Target, an AAA family ATPase from Bacillus: MKVNSLGKRIWIIGPPGAGKSTLSQILQDKLKVPHYELDQYFWMSNWTKVDEEEFECSVRLLAELESWVIDGQYSSLHKILMECADTVIWLDVNRKKIMFRIIKRALRRLIWQEELWNGNREQLKNALSFFNYTYKVYPEVKVKNQELFKSMDKCNVQCIRIQSSEELVELLKRYESK

Starting binder: HHDDDEEDEELEKSAKKLLKKVKKLLKKVKSSDGDDSKKKKRKAKRLKQPIKFLKIVLKFIKEFRKKKKDDQ

Co-folded model of the target and the binder:
Amino acid sequence: MKVNSLGKRIWIIGPPGAGKSTLSQILQDKLKVPHYELDQYFWMSNWTKVDEEEFECSVRLLAELESWVIDGQYSSLHKILMECADTVIWLDVNRKKIMFRIIKRALRRLIWQEELWNGNREQLKNALSFFNYTYKVYPEVKVKNQELFKSMDKCNVQCIRIQSSEELVELLKRYESK
Amino acid sequence: HHDDDEEDEELEKSAKKLLKKVKKLLKKVKSSDGDDSKKKKRKAKRLKQPIKFLKIVLKFIKEFRKKKKDDQ
């Protein structure tokens, strides 16, 4: 059965390394909607946390806009985003695949250059920290997203769970003829 | 869960294969007849961190697998 139109307000969730930013960029380009990364709103300016109420207010204002792709998740924002989204896409990639992607990305960066983008010279330390963090949090994120999708049966939101590259390609095919 | 341990075992095997490949490349770089000493040293240096990364990653995976067995 084919997926309905994604609408104009799309929320993308999943563990670190699942490809949320890549998918968000593709949808921004194909649908001509702005893309917002929640981490940028939480840590913007000077690496100082924004006040929690101010963060929630800013995200509510964003979520009420006519169109957007928002990637990321914070527990305090789940209700707001579920109320406003037309579609939630869960990138539910298995842990082995994510961890291997992280390994390959780290090797590419360590072999080619240490300072590819921001001049960070601690690429080995950062790569190891991200690997360990992602491995440890993956099961927790999976359980939370399973519970979130279960609760969406009570909401008027289209829910799409993507577990493979083939499923992602099939989703995106509806936009290639445009 | 049984499926999780199989995935960790496959990840460990894949990481071991990558480590072997990088180590073989390091040997080839060190034994290259066409490169001067500075070029060999530079190429070998680029492979040092990938090898260290993979060795540490393998330690992480083994520790996670051992902890799961002990908790069962």

The site is a largely helical, hydrophobic surface running from target Met99 and Phe100 through Ile103, Leu107, Leu110 and Ile111 to Leu124, Leu128, Phe131 and Tyr135, with Arg95 and Lys96 at one edge. The binder's first helix meets that basic edge and Phe100, while its second covers most of the rest. All structures and binding effects are computed, not measured.

## Candidate 1

D8L + R46V + L54S is predicted to impair binding severely, and no reliable complex emerges. In the starting binder, Asp8 pairs with target Arg95 and hydrogen-bonds to Tyr135, Arg46 hydrogen-bonds to the target's Ile111 backbone, and Leu54 rests against target Leu107. Leucine and valine side chains cannot make those polar bonds, and serine offers little hydrophobic surface. Any of these changes could contribute.

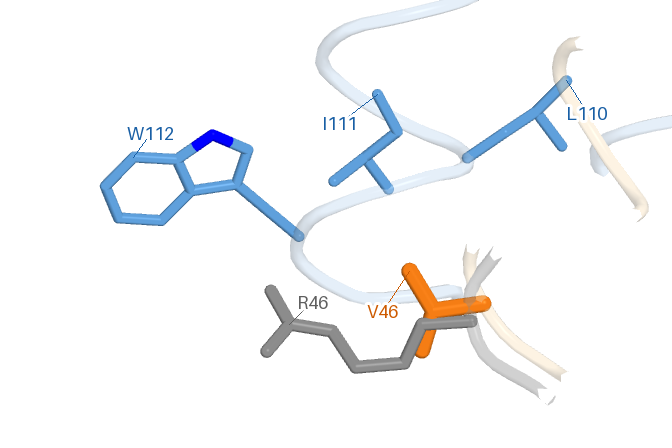
R46V near target Leu110, Ile111 and Trp112, with the variant overlaid on the earlier pose (old side chain gray, new orange, target blue). Here and below, any dashes link polar atoms that lie close in one sampled model; some don't hold up in repeat predictions, and the text doesn't count them.

## Candidate 2

As a result of L11V + S14E + F53I, much of the predicted affinity is lost, along with any credible pose. In the baseline, still the starting binder, Leu11 and Ser14 meet target Phe100, and binder Phe53 sits among target Ile103, Ala106, Leu110, Leu124, Ala127 and Leu128. The smaller, β-branched replacements may underfill these surfaces, while glutamate brings charge beside an aromatic ring.

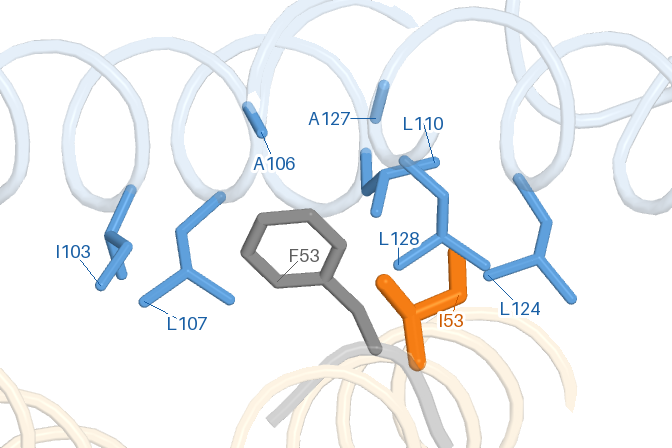
F53I with target Ile103, Leu110, Leu124 and Leu128.

## Candidate 3

For the E10D + Q49T + P50A variant, predicted affinity rises, and it becomes the baseline. Binder Asp10 keeps the salt bridge to target Lys96, and Thr49 stays against target Leu124. Ala50 gives up proline's contact with target Leu110 but retains Ile111, against which binder Arg46 and Leu47 now also pack. Removing proline may regularize the second helix, although its effect is not isolated.

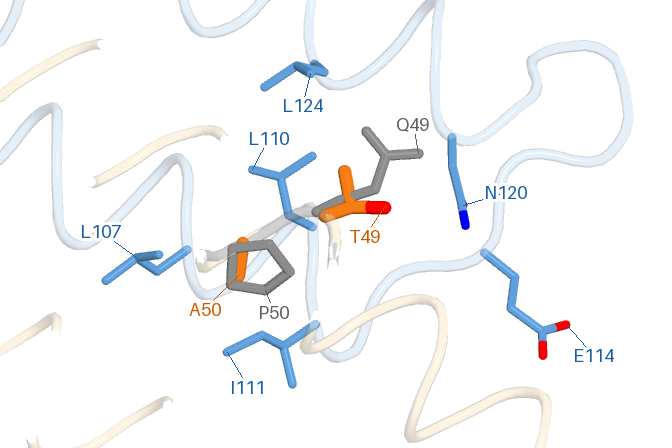
P50A and Q49T with target Leu110, Ile111 and Leu124.

## Candidate 4

E7P + R42K + F53M may render the binder less potent in the model, so it is not kept. Pro7 loses glutamate's contact with target Lys96, and Lys42 loses a marginal one with target Glu114. Met53 reaches target Leu107 but leaves Ile103, Ala127 and Leu128, suggesting that a flexible chain fills this pocket less well than a ring.

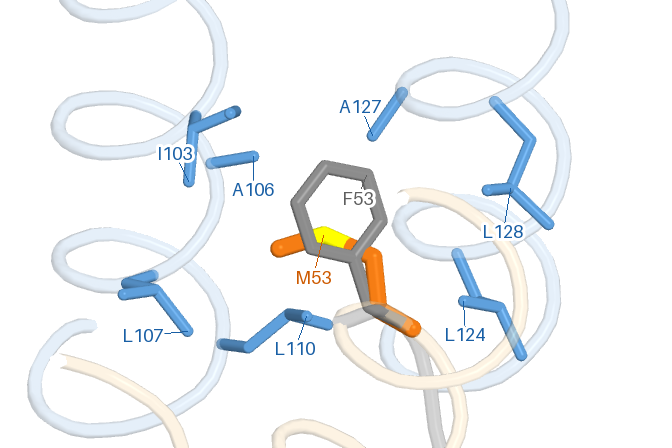
F53M with target Ile103, Leu107, Ala127 and Leu128.

## Candidate 5

There is reason to expect that E7D + A15K + K52L makes binding much weaker, and the baseline stands. Binder Asp7 and Leu52 preserve contacts with target Lys96 and Leu124, respectively. Lys15 presses on target Ile103, which alanine only grazed. Burying its charge could be costly, but the contacts do not clearly explain the loss.

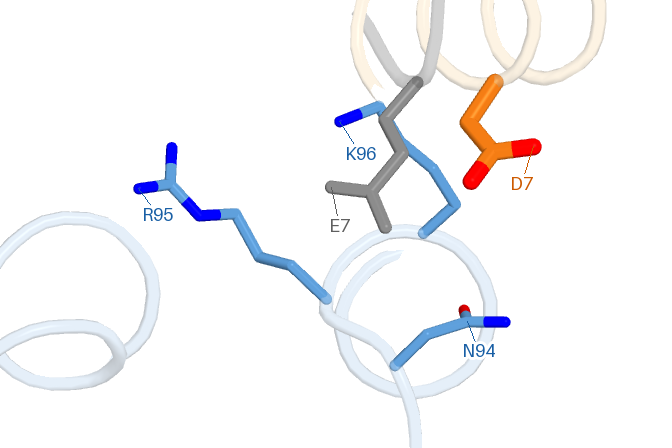
E7D beside target Arg95 and Lys96.

## Candidate 6

S14F + L18E + F60M is predicted to improve binding, and all three substitutions are carried forward. Where serine touched only target Phe100, binder Phe14 also covers Ile103 and Lys104. Glu18 keeps target Leu107 but releases Phe100. Met60 holds target Phe131 and exchanges Tyr135 for Leu128 and Asn132. Elsewhere, binder Glu7 gains a salt bridge to target Arg95, and binder Lys68 a hydrogen bond to target Tyr135. Broader hydrophobic coverage is a plausible cause, with no single substitution established as responsible.

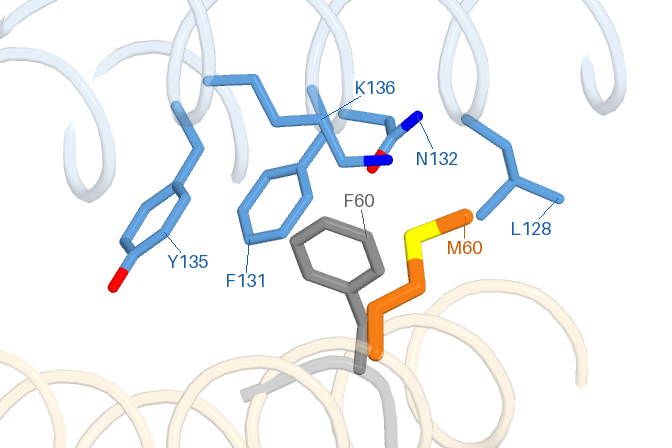
F60M with target Leu128, Phe131, Asn132 and Tyr135.

## Candidate 7

As a result of E7D + I56E + F64W, predicted affinity is essentially neither gained nor lost, and the baseline is retained. Binder Asp7 moves its salt bridge from target Arg95 to Lys96, and Glu56 still lies against target Leu128. Trp64 extends from target Tyr135 to Phe131 and Asn132, without net benefit in this combination.

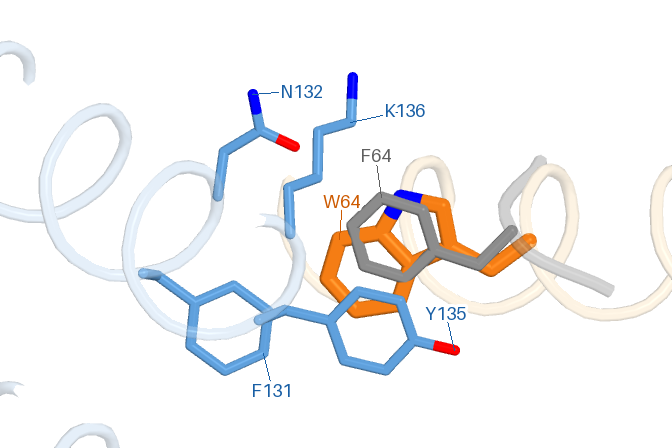
F64W with target Phe131, Asn132 and Tyr135.

## Candidate 8

For the F53L + M60F + K68V variant, predicted affinity falls sharply, and it is set aside. Binder Leu53 loses target Ile103, Ala106 and Ala127, Phe60 retains only target Phe131, and Val68 cannot hydrogen-bond to target Tyr135. The binder's Glu7 also loses its bridge to target Arg95, suggesting a loosening that spreads to the first helix.

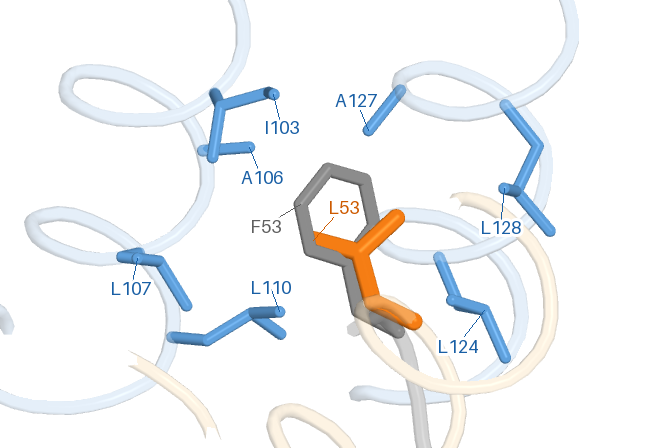
F53L with target Ile103, Ala106, Leu110 and Ala127.

## Candidate 9

A15Y + F53Y + V57M may render the binder far less potent in the model, and it is not adopted. Binder Tyr15 reaches target Ile103 and Phe131, and Met57 adds target Leu128 to Phe131. However, Tyr53 loses target Ile103, and binder Met60 loses target Leu128. The larger side chains may crowd the core, where a hydroxyl would also be costly to bury.

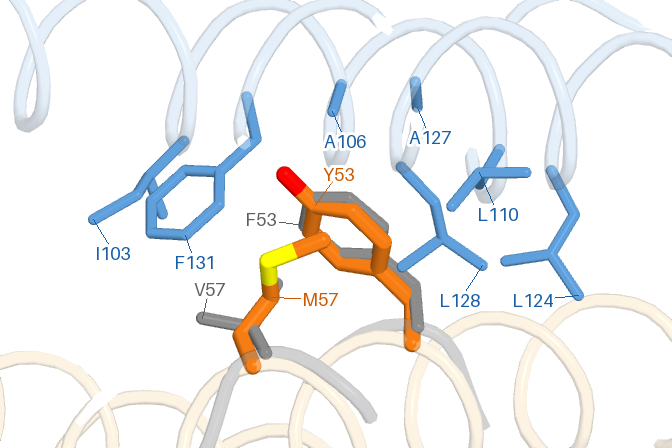
F53Y and V57M with target Ile103, Leu128 and Phe131.

## Candidate 10

There is reason to expect that F53L + K59R + F64W makes binding neither appreciably stronger nor weaker, leaving the baseline unchanged. Binder Leu53 again loses target Ile103 and Ala127 but keeps Ala106. Trp64 adds target Phe131 and Asn132, possibly compensating, while position 59 makes no stable contact with either side chain. F53L therefore need not be damaging, and seems insufficient to explain candidate 8.

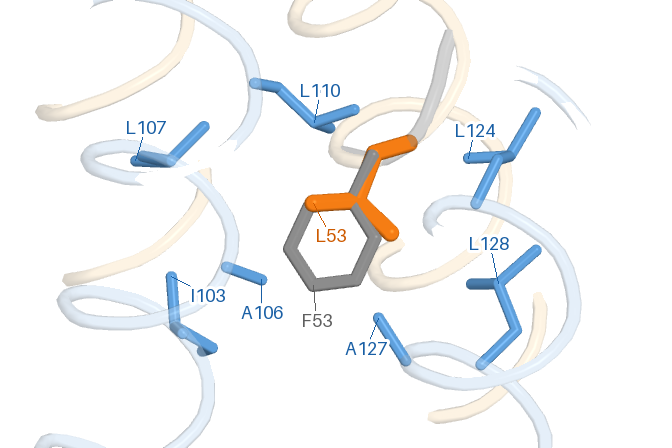
F53L with target Ala106, Leu110, Leu124 and Leu128.

## Candidate 11

R42E + R46A + I56Y is predicted to make little difference to binding and is not kept. Binder position 42 remains unengaged, and Tyr56 takes over isoleucine's contact with target Leu128. Ala46 forfeits arginine's hydrogen bonds to the backbone of target Arg109, Leu110 and Ile111, which thus appear dispensable in this combination.

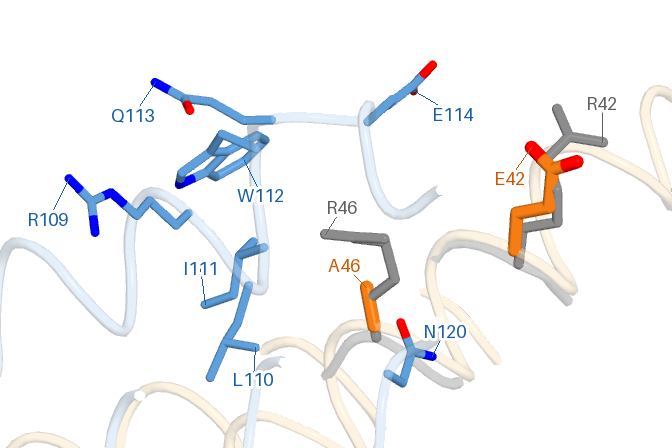
R46A and R42E near target Arg109, Leu110, Ile111 and Glu114.

## Candidate 12

As a result of D10E + L47M + T49D, computed affinity shows no real gain or loss, so the baseline holds. Binder Glu10 bridges to target Lys96 as aspartate did, and Met47 has a more tenuous contact with target Ile111. Asp49 trades packing against target Leu124 for a hydrogen bond to Asn120, suggesting that this peripheral position accepts either interaction.

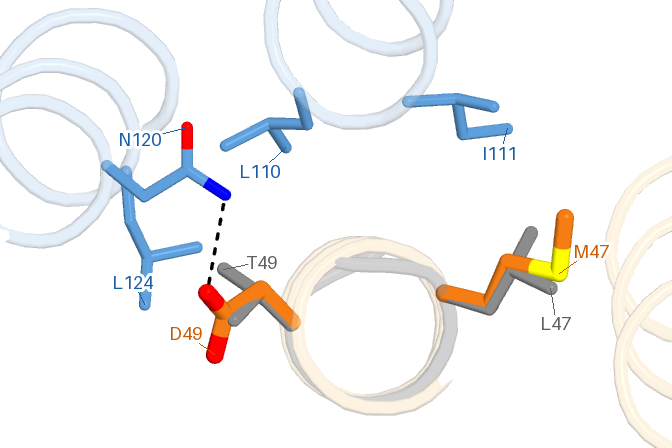
T49D and L47M with target Ile111, Asn120 and Leu124.

## Candidate 13

For the L11F + A15Y + R46Y variant, predicted affinity drops steeply, no dependable pose emerges, and it is discarded. Baseline Leu11 fits against target Met99 and Phe100, Ala15 skims target Ile103, and Arg46 binds the target backbone. Aromatic rings may be too bulky here, particularly at binder positions 11 and 15, a helical turn apart.

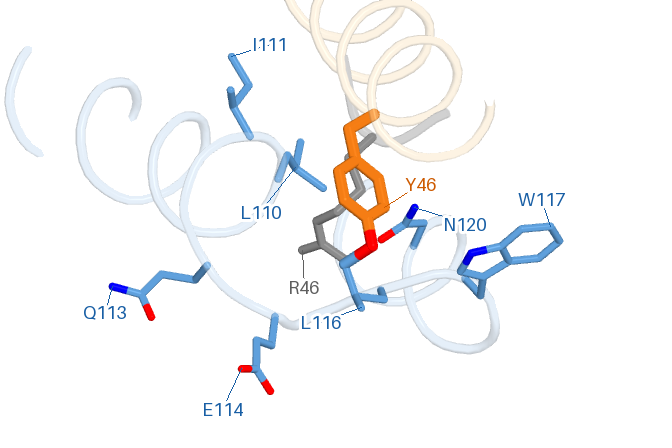
R46Y near target Leu110, Ile111 and Glu114.

## Candidate 14

E7D + K45R + K69R may leave the binder about equally potent in the model, and the baseline remains. Binder Asp7 again pairs with target Lys96 instead of Arg95. Arg45 drops lysine's faint contact with target Asn120, and position 69 stays unengaged. Conserving charge at the margins appears to change little.

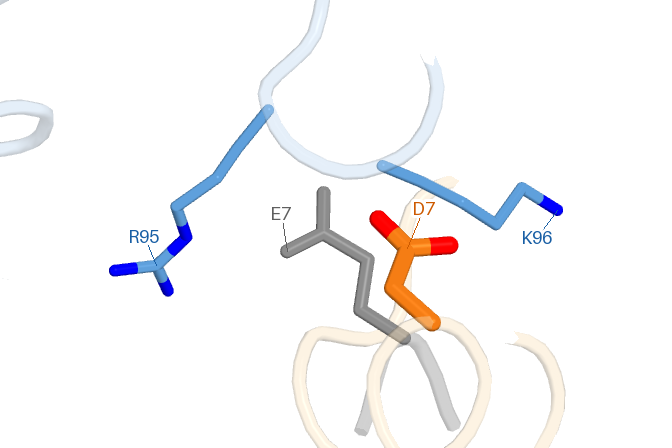
E7D with target Arg95 and Lys96.

## Candidate 15

There is reason to expect that D4E + E7D + K68V leaves binding about as strong, and it is not carried forward. Binder Glu4 keeps the bridge to target Arg95, while Asp7 switches to target Lys96. Val68 removes both a hydrogen bond to target Tyr135 and a positive charge near Arg95, effects that may cancel.

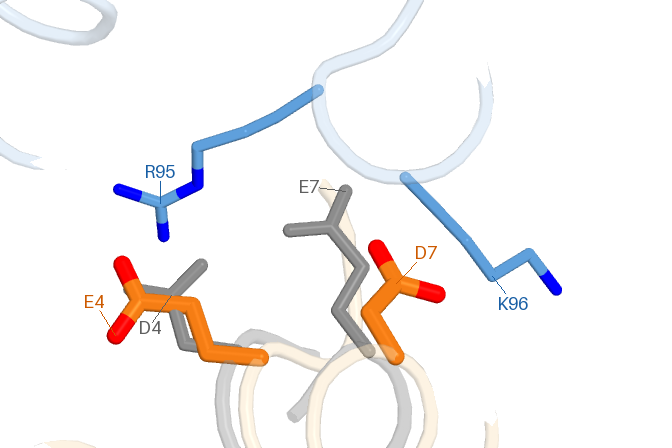
E7D and D4E with target Arg95 and Lys96.

## Candidate 16

A15P + F53W + V57P is predicted to impair binding greatly, yields no trustworthy complex, and is dropped. Prolines replace binder Ala15, beside target Ile103, and binder Val57, against target Phe131. Lacking a backbone NH, they could distort both helices, while tryptophan may overfill the pocket that holds binder Phe53.

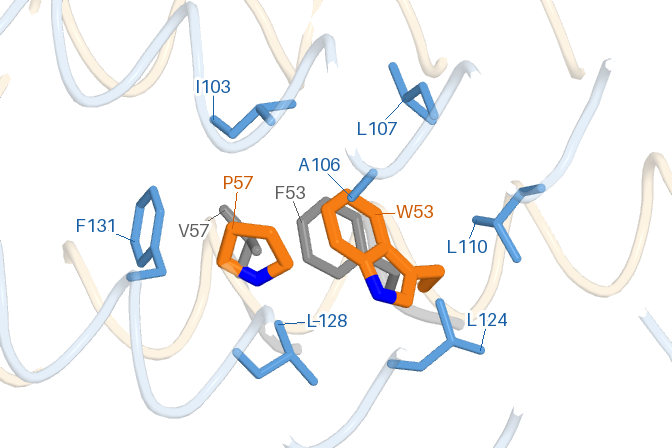
F53W and V57P with target Ile103, Leu110, Leu128 and Phe131.

## Final design

The best design is candidate 6, which carries E10D + S14F + L18E + Q49T + P50A + F60M. Its interface is modelled with confidence, and it is predicted to bind far better than the starting design.

Final binder: HHDDDEEDEDLEKFAKKELKKVKKLLKKVKSSDGDDSKKKKRKAKRLKTAIKFLKIVLKMIKEFRKKKKDDQ

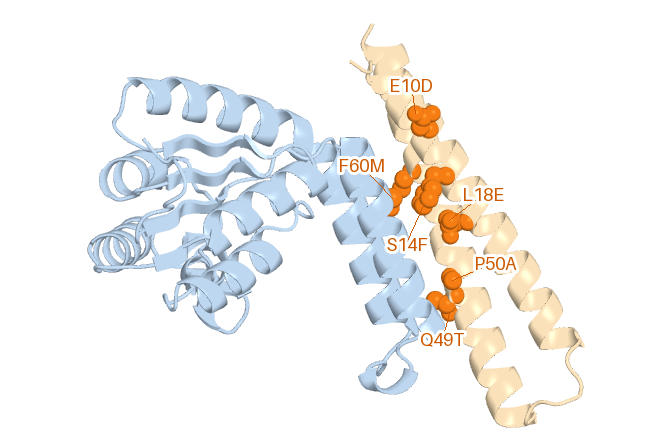
The final complex, with the target pale blue, the binder pale orange and the substituted side chains as orange spheres.

## What the predictions favor

Because substitutions come in groups, these preferences are inferences. The predictions favor a hydrophobic core centered on binder Phe53, in the pocket lined by target Ile103, Leu110, Leu124 and Leu128. Around it they favor binder Leu11 and Phe14 against target Phe100, Leu54 against target Leu107, a small Ala50 against target Ile111, Val57, Met60 and Ile61 against target Phe131, and an aromatic residue at 64 against target Tyr135.

At the edge, acidic residues at binder positions 4, 7 and 10 complement target Arg95 and Lys96, with either aspartate or glutamate serving. Binder positions 42, 45, 49, 56, 59, 68 and 69 appear permissive.

The changes to avoid are prolines within the helices, large side chains at binder position 15, and replacement of binder Leu11, Val57 or Phe53. At position 53, leucine is the only alternative tried that preserves predicted affinity, and it does so in just one combination.